# Design review: a minibinder against the minor tail protein

Target, the minor tail protein: MSTVRKYRKKPVEIEAIQLGIFNTEAVEEFVGGDLGRHPEGGLVIATLEGPMRASLHDYIIKGVAGEFYPCKPDIFHQTYLEVSE

Starting minibinder: QSREEKFEKLDRFLEYNLERILQRNGIPFTLDAEIVEDEEFMSKLLSIINTEFPMDEEFQREFIKDFRDFYRAQRR

This is the structural model for those sequences.
């Protein structure tokens, strides 16, 4: 029987870097290789769902399985908090 | 201040200000590889940014190179 149920996501820490004009080398180092450029600006991230454009100021997230994907800044700020170490 | 710190501050400045700067100055909202190659456009953009974020000549050259590289379809 299908019903809507509530679940709590297990707490995990992820790593991410925000794409800027001047840090594309750091982003490429983070993902482990050179990335394609998009003609309207930004980088092309190889994700589990295929190539996706990371636009200026998007966050590039390394997921818990080691996969990379872009995230819009407003969604990132709603979803994650910076941890202190 | 290190170069990395200067670039981080510049990226943050652009995050908060670039769209407004472009809109207020009649510059296209959508930047692409063609527009960033226009010398008149880049000179105007650099002049506006330099008013609020002062850059020496060497830093300005790096800004122009990196800004163009971001919008080009190929790395150079």
């Amino acid at each position: 029987m299908s019903t809507v149920r509530k679940y709590r996501k297990k707490p995990v820490e992820i790593e991410a870097i925000q794409l800027g004009i001047f840090n594309t080398e750091a982003v490429e180092e983070f993902v482990g290789g050179d990335l394609g450029r998009h003609p309207e600006g930004g980088l092309v991230i190889a994700t589990l769902e295929g190539p996706m454009r990371a636009s200026l100021h998007d966050y590039i997230i390394k997921g818990v399985a080691g996969e990379f994907y872009p995230c819009k800044p407003d969604i990132f700020h709603q979803t994650y908090l910076e941890v202190s170490e | 201040q290190s170069r990395e710190e200067k670039f981080e501050k510049l990226d943050r400045f652009l995050e908060y200000n670039l769209e407004r700067i472009l809109q207020r100055n009649g510059i296209p909202f959508t930047l692409d590889a063609e527009i960033v190659e226009d010398e008149e456009f880049m000179s105007k953009l650099l002049s506006i940014i330099n008013t609020e974020f002062p850059m020496d000549e060497e830093f300005q050259r790096e800004f122009i190179k990196d800004f163009r590289d971001f919008y080009r379809a190929q790395r150079r």

All structures and binding outcomes described here are computed predictions, and none has been measured.

## Trial 1: D66A

D66A leaves the modelled interaction about where it was. The binder's Asp66, on helix 4, rests against Phe22 in a target loop, and alanine keeps that contact, which suggests the carboxylate adds little. On helix 1, the binder's Asp11 shifts its packing from target Phe22 to Ile21. The starting design remains the parent, the running best on which each trial is built.

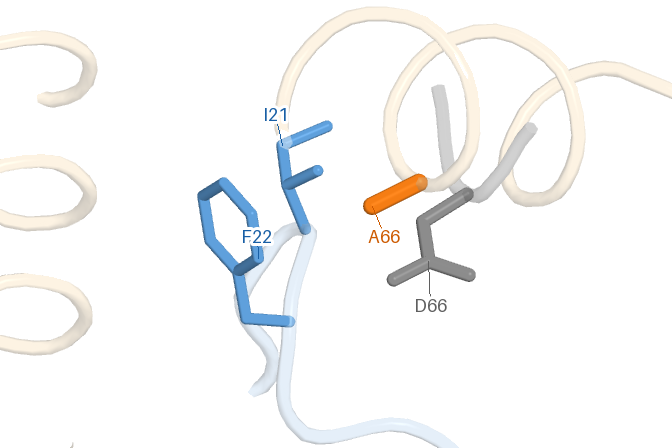
D66A beside target Ile21 and Phe22, with the old side chain in gray, the new one in orange and target residues in blue. The close-ups each come from a single predicted structure, whose polar contacts are dashed; the discussion ignores those that don't recur across predictions.

## Trial 2: L14M+L18V+R72Y

L14M+L18V+R72Y scores far below the parent and is dropped. In the parent, helix 1 lays Leu14 against target Phe22, while Leu18 only grazes target Leu56. Arg72, in a binder loop, brushes target Arg37 and His38. The variant cannot be placed reliably on the target, so its contacts are unknown. Replacing both leucines may disturb the packing of helix 1, particularly as valine suits helices less well, but no single edit can be blamed.

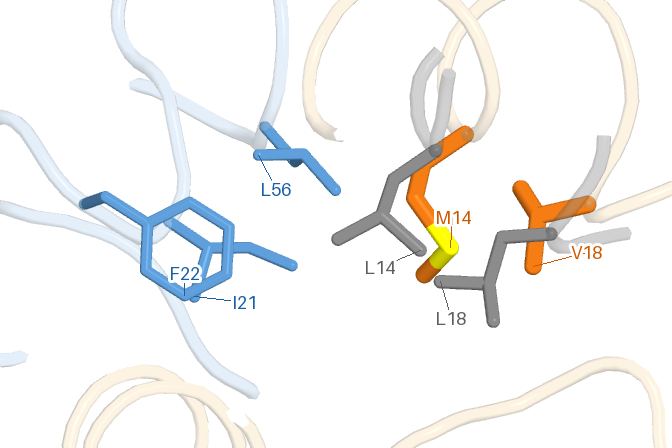
L14M and L18V with target Ile21, Phe22 and Leu56.

## Trial 3: E15A

With E15A, the modelled interaction gets stronger. Glu15, on binder helix 1, hydrogen-bonds to target Gln18 and lies against His57, both strand residues. Alanine gives up the hydrogen bond but still touches His57, and the binder's Leu18 now reaches that histidine too. A small side chain may let the helix settle more closely while avoiding the cost of partly burying a charge. E15A is carried forward.

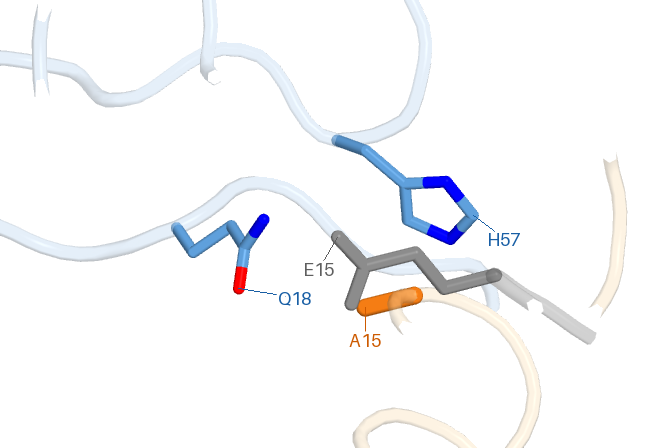
E15A next to target Gln18 and His57.

## Trial 4: F7H+I64V+F67M

F7H+I64V+F67M underperforms in silico, so the parent stands. On helix 1, His7 meets target Phe22 as Phe7 does. On helix 4, Met67 takes over the contact of Phe67 with target Ile21, and position 64 has no consistent target contact with either side chain. These unchanged partners do not explain the loss, and the edits cannot be separated.

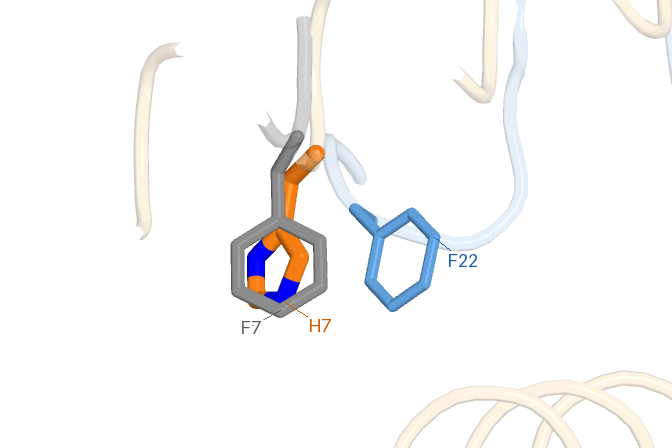
F7H alongside target Phe22.

## Trial 5: D66A

D66A, now made on the parent carrying Ala15, again scores about level and is not kept. Aspartate and alanine both touch target Phe22, and no contact shifts elsewhere. This part of helix 4 appears to tolerate losing the charge without clearly profiting from it.

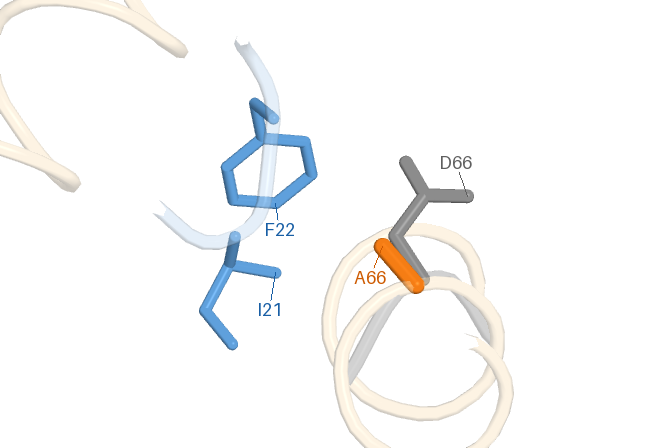
D66A near target Ile21 and Phe22.

## Trial 6: F7H+A73P+Q74P

F7H+A73P+Q74P is favored by the calculation. His7 preserves the contact with target Phe22. In the binder's C-terminal loop, Pro73 only skims target Pro39, which Ala73 packs against, while Pro74 reaches target Arg37, where Gln74 has no lasting contact.

Proline restricts backbone motion, so the pair may hold the tail in a shape that suits this target loop. That is an inference, since no edit is isolated and F7H also belongs to the weaker variant of trial 4. All three edits pass into the new parent.

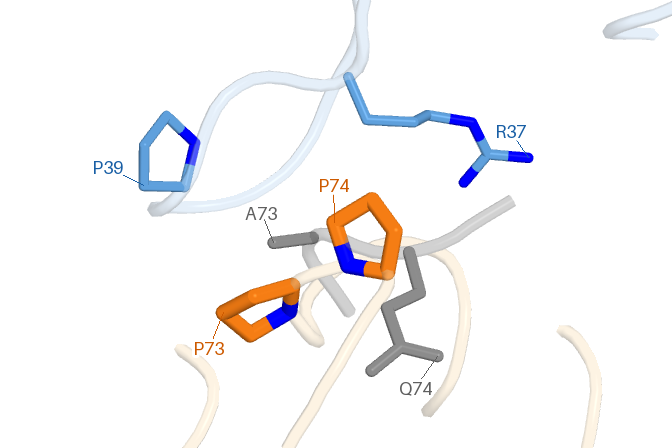
A73P and Q74P with target Arg37 and Pro39.

## Trial 7: F70V

F70V is predicted to destabilize the complex severely and is rejected. Phe70, on binder helix 4, nestles among target Leu19, Ile21, Gly42 and Leu56, and its backbone hydrogen-bonds to that of Gly42. With valine, no dependable binding arrangement emerges. Valine is also hydrophobic, but it is short and branched near the backbone, so it probably cannot fill the space that the ring occupies.

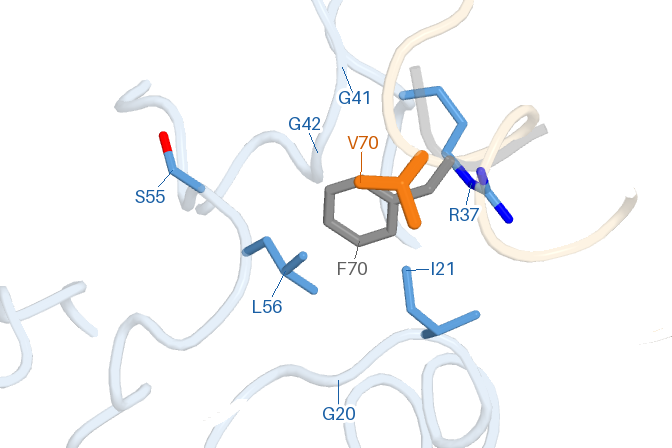
F70V laid onto the parent's pose, among target residues including Ile21, Gly42 and Leu56.

## Trial 8: A15E

A15E, which restores the original glutamate, makes the modelled interaction weaker. The hydrogen bond to target Gln18 returns and packing with target His57 persists, but Ala15's backbone hydrogen bond to His57 is lost. The binder's Leu18 also leaves His57, while its Asp11 gains a backbone hydrogen bond there and stops packing against target Phe22.

The result mirrors trial 3 and suggests that the fit of helix 1 matters more than the bond to Gln18. Ala15 stays.

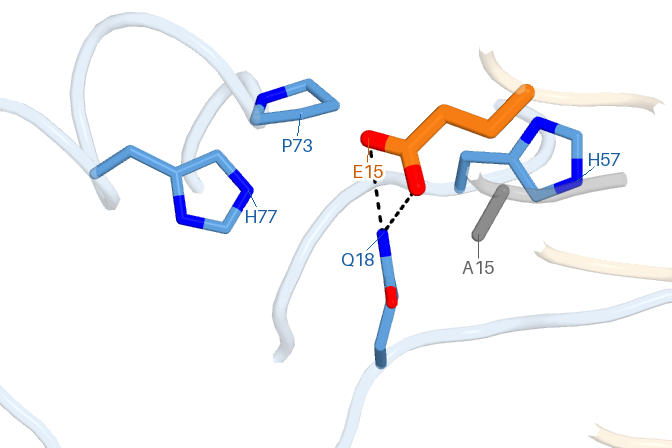
A15E with the target's Gln18, His57, Pro73 and His77.

## Trial 9: D11Y+F70E

D11Y+F70E is heavily disfavored by the calculation, and neither edit is kept. The parent's Asp11 lies against target Gly20 and Phe22 and hydrogen-bonds to the backbone of Ile21 and Phe22. A bulky tyrosine is unlikely to reproduce that geometry, and Glu70 would bring a charge to the largely nonpolar site of the binder's Phe70. Either could explain why the variant has no well-defined position on the target.

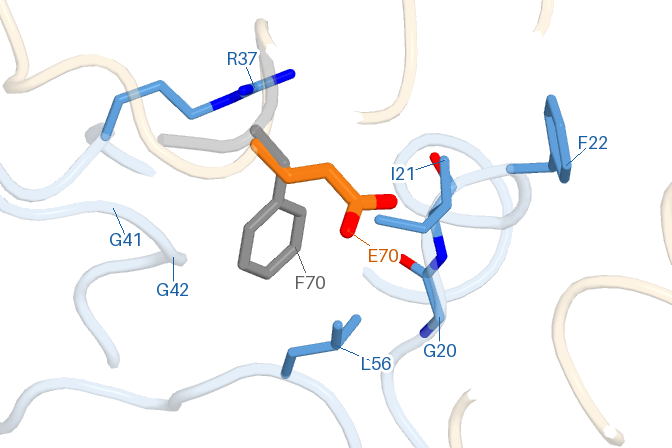
F70E superimposed on the parent's pose, with target residues including Ile21, Gly42 and Leu56.

## Trial 10: E40D

E40D makes no appreciable difference in silico. The binder's position 40 is on helix 3, and neither glutamate nor the shorter aspartate steadily engages the target from there. A backbone hydrogen bond between binder Asp69 and target Arg37 disappears without evident cost, which hints that it contributes little. The parent keeps Glu40.

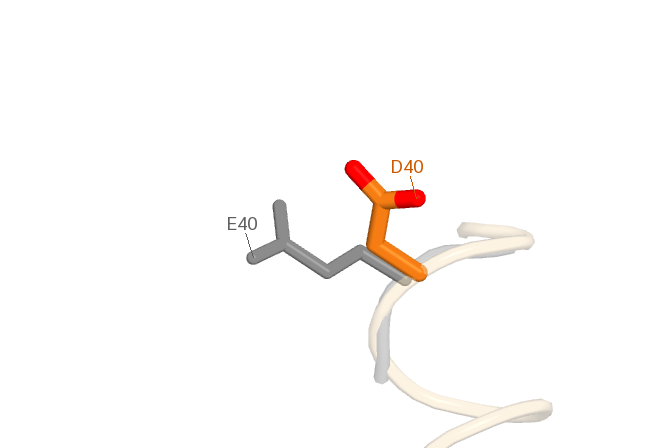
E40D on the binder, with no target residue close enough to be drawn.

## Trial 11: F63Y+F70Y

F63Y+F70Y underperforms by a wide margin in silico and is discarded. In the parent's helix 4, Phe63 contacts target Phe22, and Phe70 occupies the site lined by target Leu19, Ile21 and Leu56. Each edit adds only a hydroxyl, yet the variant's placement becomes too uncertain to read contacts from. A polar ring tip may be crowded or lack a hydrogen-bond partner, though this trial alone cannot say at which position.

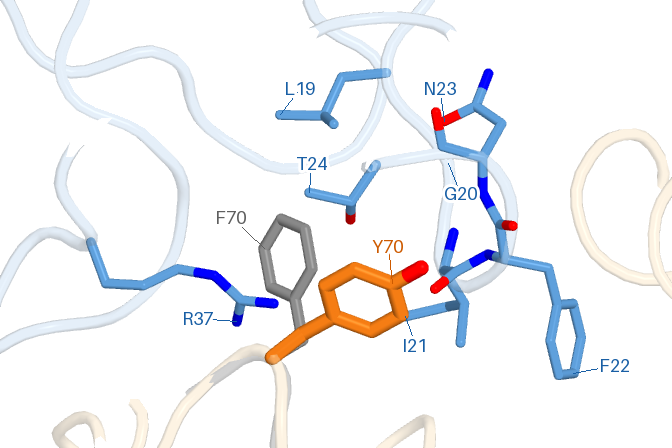
F70Y overlaid on the parent's pose, beside the target stretch from Leu19 to Thr24 and Arg37.

## Trial 12: D11M

The modelled interaction gets much weaker with D11M, and the parent retains Asp11. Methionine has no carboxylate to accept hydrogen bonds from the backbone of target Ile21 and Phe22, and the variant yields no trustworthy complex. Because this edit stands alone, it shows that the prediction depends heavily on position 11. Although those target side chains are hydrophobic, their backbone apparently needs a short polar partner.

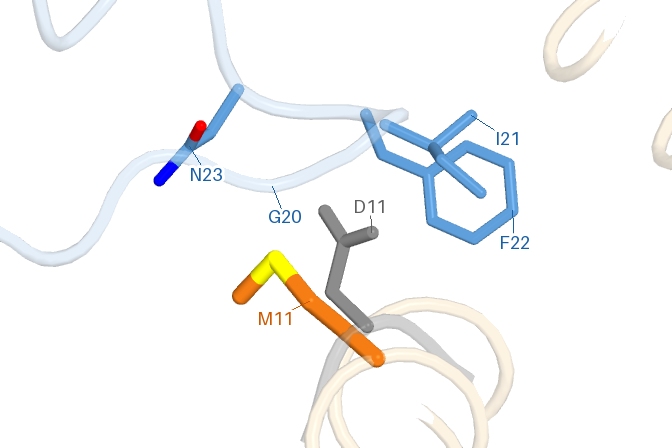
D11M facing target Gly20, Ile21, Phe22 and Asn23.

## Trial 13: F63Y+F67W+F70M

F63Y+F67W+F70M scores far below the parent and is set aside. The edits replace the helix 4 phenylalanines that meet target Phe22, Ile21 and the patch around Leu56, and no reliable pose remains. Tryptophan may be too bulky beside Ile21, and flexible methionine may be a poor substitute for a flat ring. Their shares are unknown, but the result agrees with the earlier losses on replacing Phe70.

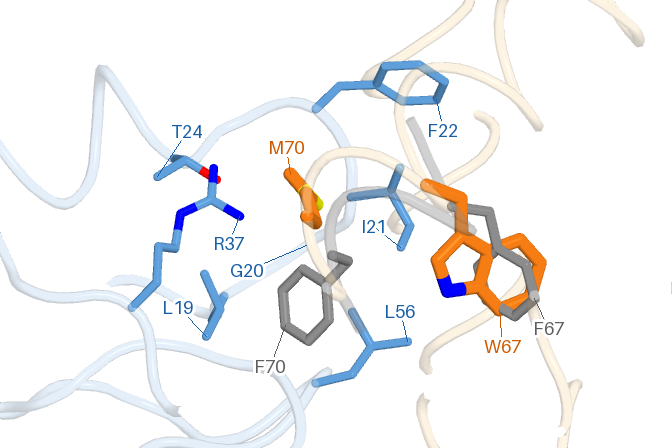
F70M and F67W laid onto the parent's pose, with target residues including Leu19, Ile21, Phe22 and Leu56.

## Trial 14: H7M+D11I

H7M+D11I is predicted to destabilize the complex greatly, leaving the parent in place. His7 and Asp11 both touch target Phe22 in the parent, whereas the variant cannot be positioned with any certainty. Isoleucine's side chain cannot hydrogen-bond to the target backbone. Given trial 12, losing Asp11 is a plausible cause, although an effect of Met7 cannot be excluded.

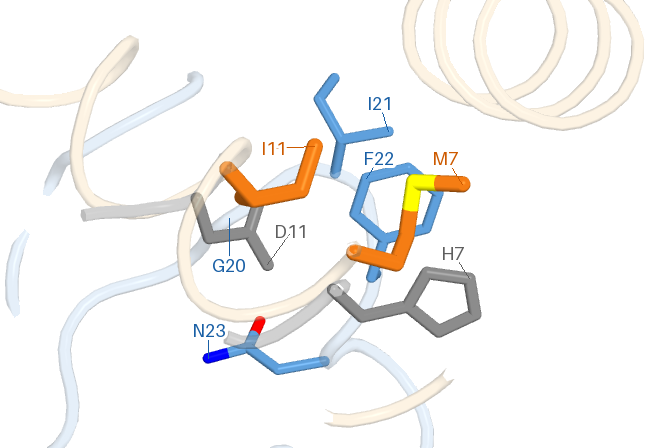
D11I and H7M superimposed on the parent's pose, near target Gly20, Ile21, Phe22 and Asn23.

## Trial 15: F63Y

F63Y alone is disfavored by the calculation and is not adopted. Tyr63 still meets target Phe22, and the binder's Phe70 and Tyr71 gain contacts with target Leu43 and Gly41, respectively. The contacts therefore do not account for the decline, though a hydroxyl in nonpolar surroundings might. The loss is smaller than in trial 11, which implies that F70Y adds to the damage there.

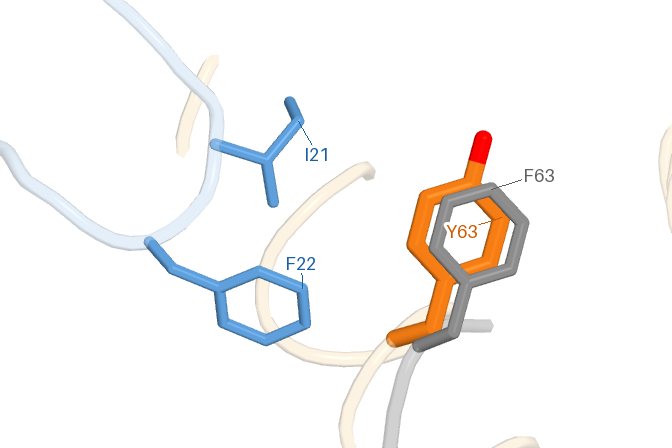
F63Y beside target Ile21 and Phe22.

## Trial 16: I48A+D66A

I48A+D66A outperforms the parent in silico, and both edits are kept. Position 48, on binder helix 3, has no steady contact with the target before or after. Ala66 touches target Ile21 as well as Phe22, where Asp66 meets only Phe22, and the binder's Phe63 switches from Phe22 to Ile21.

Trimming Ile48 may let the helices repack around target Ile21. However, D66A alone is neutral on earlier parents and I48A is never tried alone, so the gain belongs to the pair.

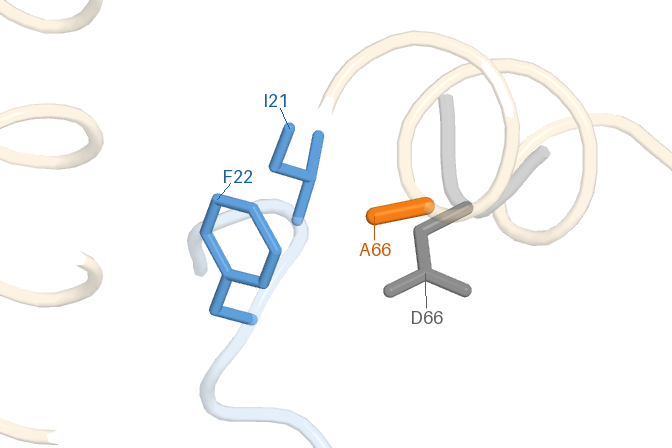
D66A with target Ile21 and Phe22.

## The design with F7H+E15A+I48A+D66A+A73P+Q74P

The best design overall comes from trial 16 and includes the edits kept in trials 3 and 6. It scores far above the starting design, and its interface is predicted with confidence.

Final sequence: QSREEKHEKLDRFLAYNLERILQRNGIPFTLDAEIVEDEEFMSKLLSAINTEFPMDEEFQREFIKAFRDFYRPPRR

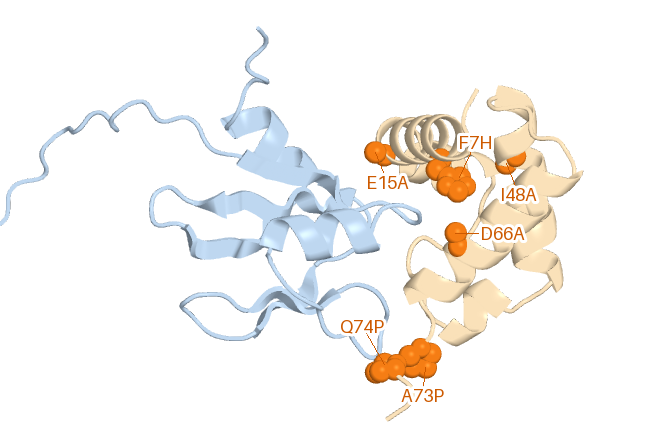
The whole final complex, with the target in pale blue, the binder in pale orange and the side chains that differ from the start as orange spheres.

## What this target wants from a binder

The predictions favor a binder anchored by Asp11 and Phe70. Asp11 offers a short hydrogen-bond acceptor to the backbone of target Ile21 and Phe22. Phe70 sets a plain aromatic ring among target Leu19, Ile21, Gly42 and Leu56. Every variant that replaces either anchor, alone or in combination, scores far lower.

Around these anchors, the favored surface is mostly nonpolar. The binder's His7, Leu10 and Ala66 cover target Phe22, while its Leu14, Phe63, Ala66 and Phe67 surround target Ile21. At binder position 15, the calculation prefers a small alanine, which lies with Leu18 against target His57. A proline-bearing tail beside target Arg37 and Pro39 is supported only as part of a combined change, as are the binder's His7, Ala48 and Ala66.

The predictions argue against hydrophobic or bulky residues at binder position 11, smaller or more polar ones at 70, tyrosine at 63 and glutamate at 15. They also caution against judging an edit by the contacts it adds, since Glu15 and Tyr63 each bring new ones and still weaken the modelled interaction.